A histidine near the end of a helix marks this site on bacterial D-aminoacyl-tRNA deacylase, with acidic side chains along the helix and a loop and strand nearby. The binder is a 90-residue miniprotein. No assay stands behind this account: all structures and effects on binding are computed.

Target: MRLLIQRVTNATVTVDSERLGEISTGILALVGFGLEDTRDLPSSPVWKKMLDKVFHLRIFPDDEGRMNKSLVDITGDLMIISQFTLYADCKKGRRPSFTNACPPDVASFLFDTLLEDAHCQAPGHVATGRFGAMMELDFTNWGPVTIMLDSTTI

Starting binder: GKRKEKELKFGGLTIVLLKREKDGIIRMMFKVTFNNGKRDKEVTYFIKVKVKSEEEKEKAYREVAKELAKEFEKKFGVKVDEEKILDLIR

Folding the sequences together gives this model.
């Protein structure tokens, strides 16, 4: 499982010209699942570890401007967006391959489970888009701060 | 908190509720799909309420059902009876 997280001042998600969600200061999390991610992944220790990083990584400034605050410390918002292209294989030619991405039915199940578990821990507002849709994201990356989390190396 | 899953179908809407309650906090995730043969939409709503008693819980559920009924009419053009939404939440 892969998470690409960005520190944002705001984020919105739109599908077919309709706004589905909006957050203020917090994290935009793009999530993808790989071929080895089974329906049992949410029961594994690494699942909890990946979520704990989203909520507890100290990537927000304190009163002295040091990165000492987590999403929980600031009561920040969380937007979670499905992004299977985090499993793009770009090793051959100019066309990305997605053969390493999890099948849609398993990915949809894992994504829904992630939304449930994230909502249980979320300090602020939670928003999401539509799984498998063409989505438009509008956000300001604050910093910038962009962190890749991979369940195989975490 | 124990995970509970319930479903309501009404007027082309399918509303799936996942509810967890722990330490006086009730977290509700509503996955709403709409299909009327011309449109296919899905929206996910996240609602959190803090309650100190069963009386406060019932009042919060009625307020959530009222607000969701307004949202479903606005977003999907479907008038869902508040009492059906309330029965889903309970």

The starting binder presents a β-sheet to the target. Its Phe46 lies against the target's His119, Leu115 and the loop from Val126 to Thr128, while its Arg3 and Lys31 form salt bridges with the target's Glu116 and Asp112. Each variant is made from the best design so far and compared with it. All swaps are in the binder.

## Positions 31, 44 and 46

The variant with Lys31→Glu, Thr44→Ile and Phe46→Leu is predicted to bind far worse. No reliable complex emerges, so the new contacts are unknown. Glu31 brings a like charge toward the target's Asp112, Ile44 removes a hydroxyl beside its Thr128, and Leu46 removes the ring beside His119. Repulsion is a plausible cause, but the swaps cannot be separated.

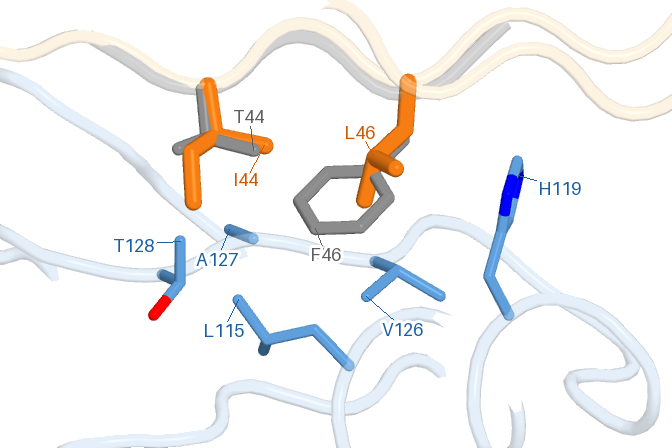
Phe46→Leu and Thr44→Ile, laid onto the earlier pose near Leu115, His119 and Val126 to Thr128, with old side chains gray, new ones orange and target residues blue. These views use one predicted model apiece and draw its polar contacts as dashes; the discussion ignores those that don't recur across predictions.

## Position 48

Lys48→Leu leaves a far weaker binder in the prediction, with no dependable placement on the target. The lysine, on the fourth strand, only grazes the target's Ala122 and Pro123, so its contacts do not explain so large a loss.

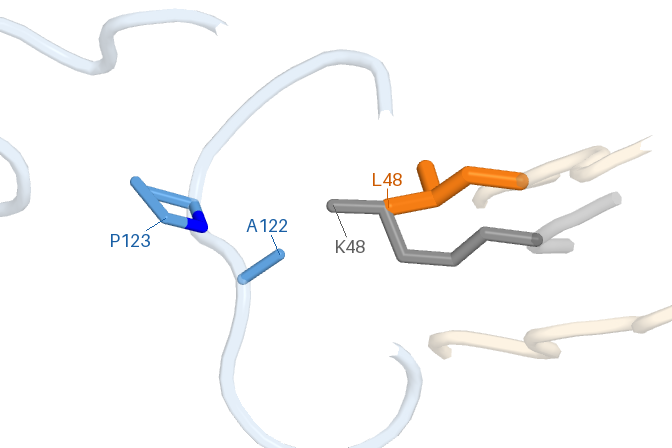
Lys48→Leu beside the target's Ala122 and Pro123.

## Position 18

With Leu18→Lys in place, the binder is expected to hold the target about as well. Either side chain rests against the target's Glu116 from the second strand, and the lysine forms no salt bridge there. Binder Arg3 gains one with Asp117, to no evident benefit, and the swap is not kept.

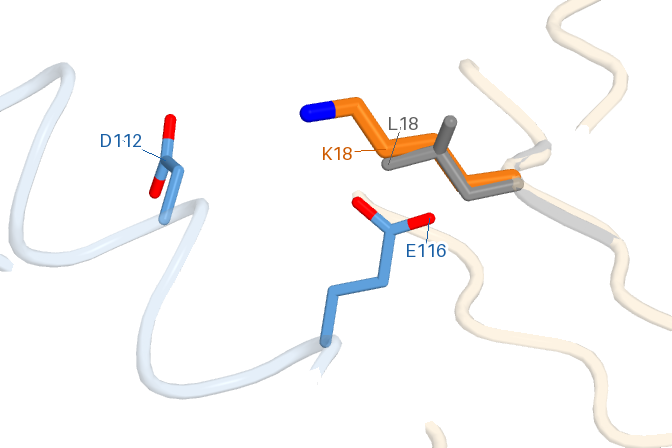
Leu18→Lys near the target's Asp112 and Glu116.

## Position 46

The Phe46→Met variant is predicted to bind worse. Methionine, on the fourth strand, keeps contact with the target's His119 and loop but no longer reaches Leu115. A flexible chain probably covers this patch less fully than a broad, rigid ring.

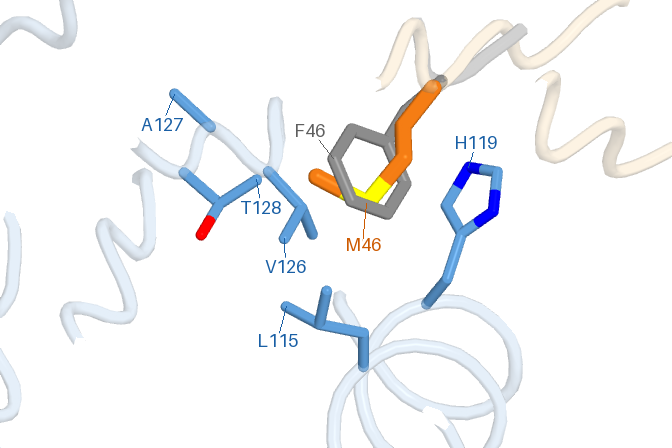
Phe46→Met among the target's Leu115, His119 and Val126 to Thr128.

## Positions 6, 41 and 46

The variant with Lys6→Arg, Lys41→Leu and Phe46→Leu should bind about equally, by computation. Position 6 has no lasting contact before or after. Leu41 touches the target's Glu18 without the former salt bridge, and Leu46 retains only His119 and Val126.

Meanwhile, binder Asp40 gains a salt bridge and a backbone hydrogen bond with the target's Arg130, which may offset the losses. A smaller residue at 46 is thus tolerable in some company, but these swaps are not carried forward.

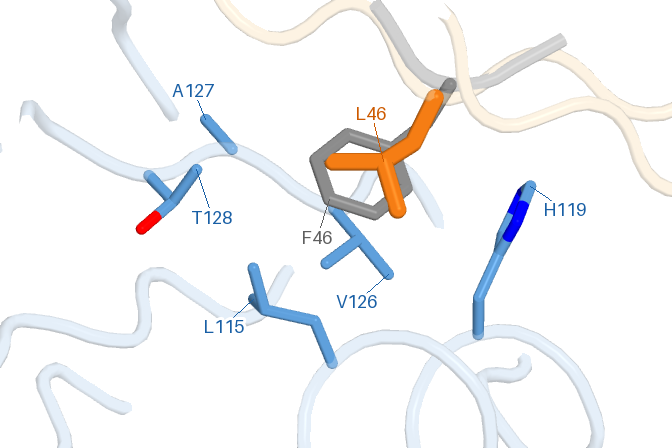
Phe46→Leu with the target's Leu115, His119 and Val126 to Thr128.

## Position 29

Met29→Asn makes for a much weaker predicted binder, with no settled pose. From the third strand, methionine lies against the target's Leu115 and Glu116. Asparagine is shorter and polar, and probably cannot replace that nonpolar cover.

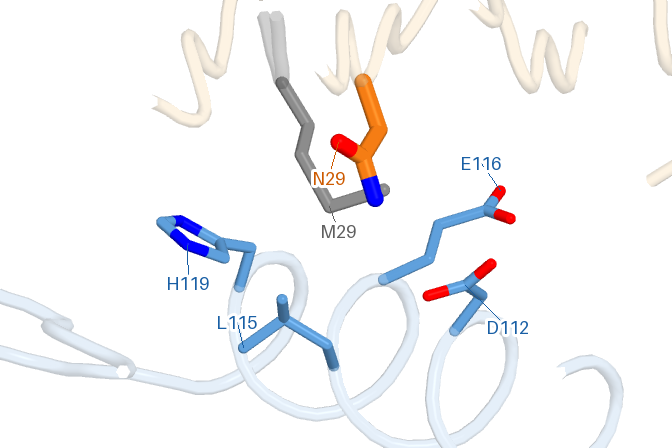
Met29→Asn facing the target's Asp112, Leu115, Glu116 and His119.

## Position 27

With Arg27→Glu, modelled binding is far worse and the pose becomes uncertain. The third-strand arginine lies against the target's His119 and Cys120 and donates a hydrogen bond to the His119 backbone. Carbonyl oxygens at a helix's C-terminal end favor donors, so a carboxylate is likely a poor fit.

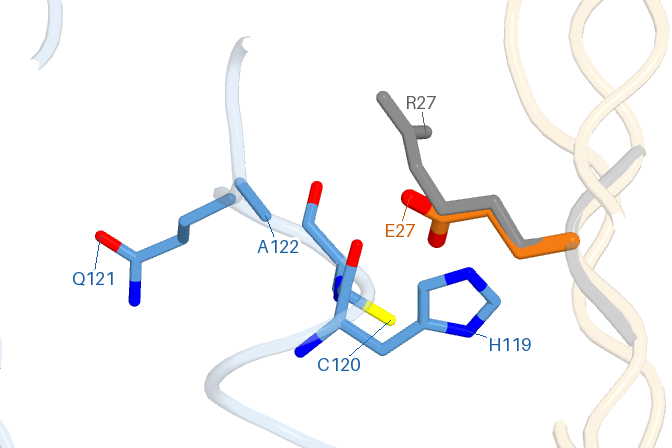
Arg27→Glu, laid onto the earlier pose beside the target's His119 to Ala122.

## Position 31

The Lys31→Ala variant is predicted to bind far worse, and its placement is unresolved. Alanine cannot make the salt bridge from the third strand to the target's Asp112. Since it adds no opposing charge, losing the lysine appears costly in itself.

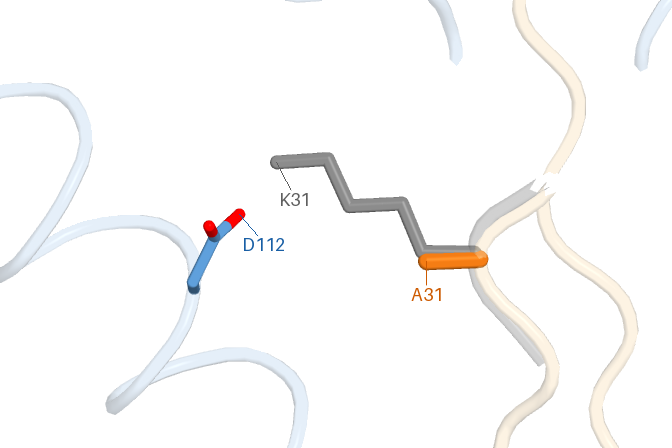
Lys31→Ala, laid onto the earlier pose opposite the target's Asp112.

## Positions 40, 41 and 48

The variant with Asp40→Glu, Lys41→Trp and Lys48→Trp is expected to bind far worse. No trustworthy complex is found. Along the fourth strand, Asp40 had brushed the target's Arg130, Lys41 had paired with Glu18, and Lys48 had skimmed Ala122 and Pro123. The bulky indoles may fit badly, though the earlier result at 48 suggests that losing that lysine could suffice.

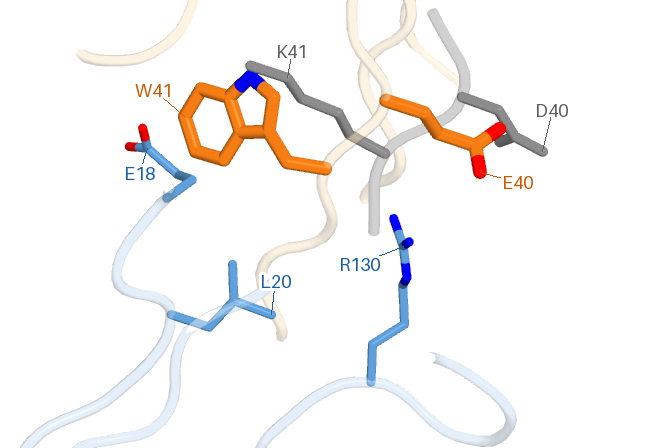
Lys41→Trp and Asp40→Glu near the target's Glu18, Leu20 and Arg130.

## Position 3

Arg3→Glu leaves the binder far weaker in the model, without a credible pose. The first-strand arginine lies along the target's Glu116 and forms a salt bridge with it. Reversing the charge presumably turns attraction into repulsion.

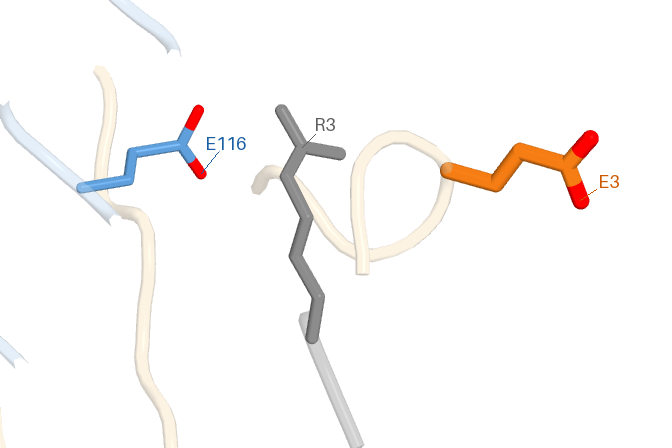
Arg3→Glu, laid onto the earlier pose opposite the target's Glu116.

## Positions 27, 36 and 40

With Arg27→Asn, Asn36→Asp and Asp40→Asn, the binder is predicted to bind better. Asn27 still touches the target's His119 and Cys120 but gives up the hydrogen bond. Loop position 36 stays out of steady contact, and Asn40 loses the faint touch on Arg130.

New hydrogen bonds reach the target's His119 from the backbones of binder Met28 and Ile47, and Lys48 now bonds to the histidine's backbone. A smaller, neutral residue at 27 may let the sheet settle closer, but no single swap can be credited. All three are carried forward in the new best design so far.

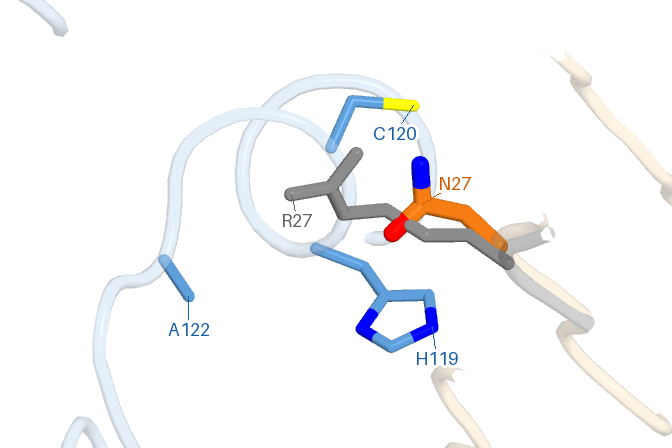
Arg27→Asn beside the target's His119, Cys120 and Ala122.

## Position 75

The Lys75→Arg variant is computed to bind better. In the best design so far, this helix lysine only hydrogen-bonds to the backbone of the target's Arg19. Arginine keeps that bond and also lies against Glu18, restoring a salt bridge seen in the starting design. Its broad guanidinium group probably serves both partners more easily. The swap is kept, although the bond from binder Met28 to His119 disappears.

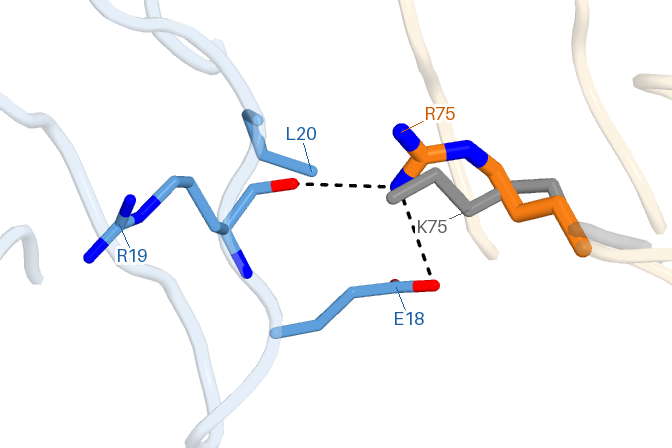
Lys75→Arg against the target's Glu18, Arg19 and Leu20.

## Positions 3, 20 and 46

The variant with Arg3→Gln, Arg20→Tyr and Phe46→Ile has far worse predicted binding and no secure pose. The swaps remove Arg3's salt bridge to the target's Glu116, second-strand Arg20's bridges to Glu116 and Asp117, and the ring beside His119. Leaving the acidic helix without these partners may matter, but the blame cannot be divided.

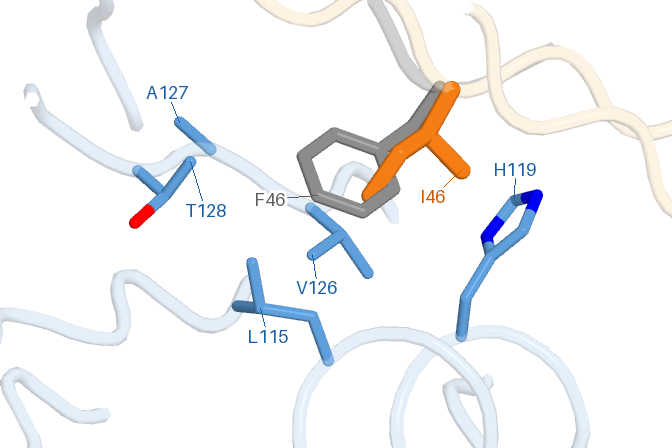
Phe46→Ile, laid onto the earlier pose among the target's Leu115, His119 and Val126 to Thr128.

## Positions 18, 35 and 59

Together, Leu18→Lys, Asn35→Ser and Lys59→Arg leave a roughly equal predicted binder. Lys18 touches the target's Glu116 more fully than leucine did, again without a salt bridge, while binder Lys31 loses some close contact with Asp112. Positions 35 and 59 make no sustained contact either way. None of the swaps is retained.

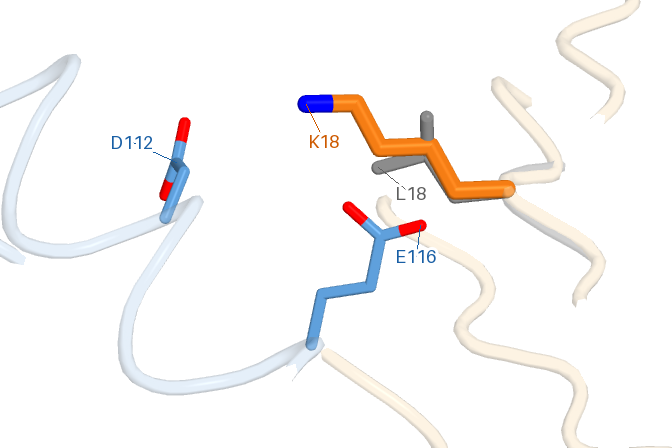
Leu18→Lys with the target's Asp112 and Glu116.

## Position 3 again

With Arg3→Gln alone, the binder is expected to bind worse. Glutamine still lies against the target's Glu116 but cannot form the salt bridge. Alongside the larger loss with glutamate in the earlier design, this suggests that charge matters here: positive is favored, neutral costs something, and negative costs more.

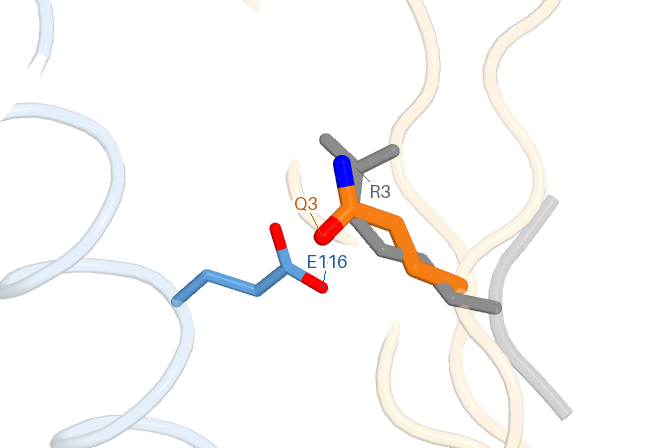
Arg3→Gln beside the target's Glu116.

## Positions 41, 43 and 46

The variant with Lys41→Gln, Val43→Tyr and Phe46→Trp is predicted to bind far worse. Its position on the target is undetermined. Lys41 had only glanced off the target's Glu18 and Arg130, and Val43 off Leu20, whereas Phe46 was closely surrounded. Larger rings at 43 and 46 may crowd the interface, though neither is tried alone.

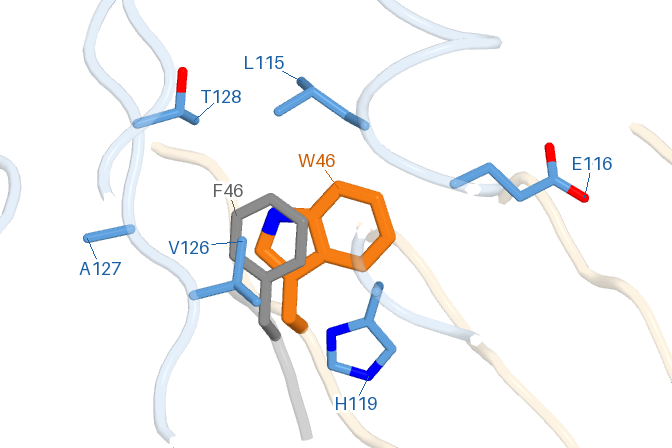
Phe46→Trp among the target's Leu115, Glu116, His119 and Val126 to Thr128.

## What the target asks of a binder

The best design overall carries Arg27→Asn, Asn36→Asp, Asp40→Asn and Lys75→Arg. It is predicted to bind far better than the start, with a confidently modelled interface.

Final binder: GKRKEKELKFGGLTIVLLKREKDGIINMMFKVTFNDGKRNKEVTYFIKVKVKSEEEKEKAYREVAKELAKEFEKRFGVKVDEEKILDLIR

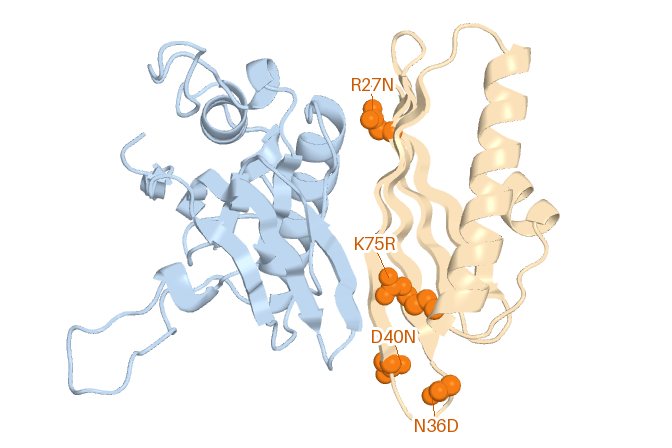
The final complex, with the target pale blue, the binder pale orange and side chains that differ from the start as orange spheres.

The predictions favor a nonpolar center flanked by positive charges. Binder Met29 and Phe46 cover the target's Leu115, and Phe46 extends across His119 and the loop. Arg3 and Arg20 meet Glu116, with Arg20 also reaching Asp117. Lys31 meets Asp112, and arginine at 75 engages both Glu18 and the Arg19 backbone.

Around the target's His119, the models favor a neutral asparagine at 27, seen only with its companion swaps, and a lysine at 48 that can bond to the backbone. Binder Glu42 and Thr44 complete the interface at Arg130 and Thr128, though neither is varied alone.

The predictions argue against acids at binder positions 3 and 27, removing the charge at 3 or 31, a short polar residue at 29, leucine at 48 and methionine at 46. Added aromatic bulk along the fourth strand also looks unpromising, although that evidence comes only from combined swaps.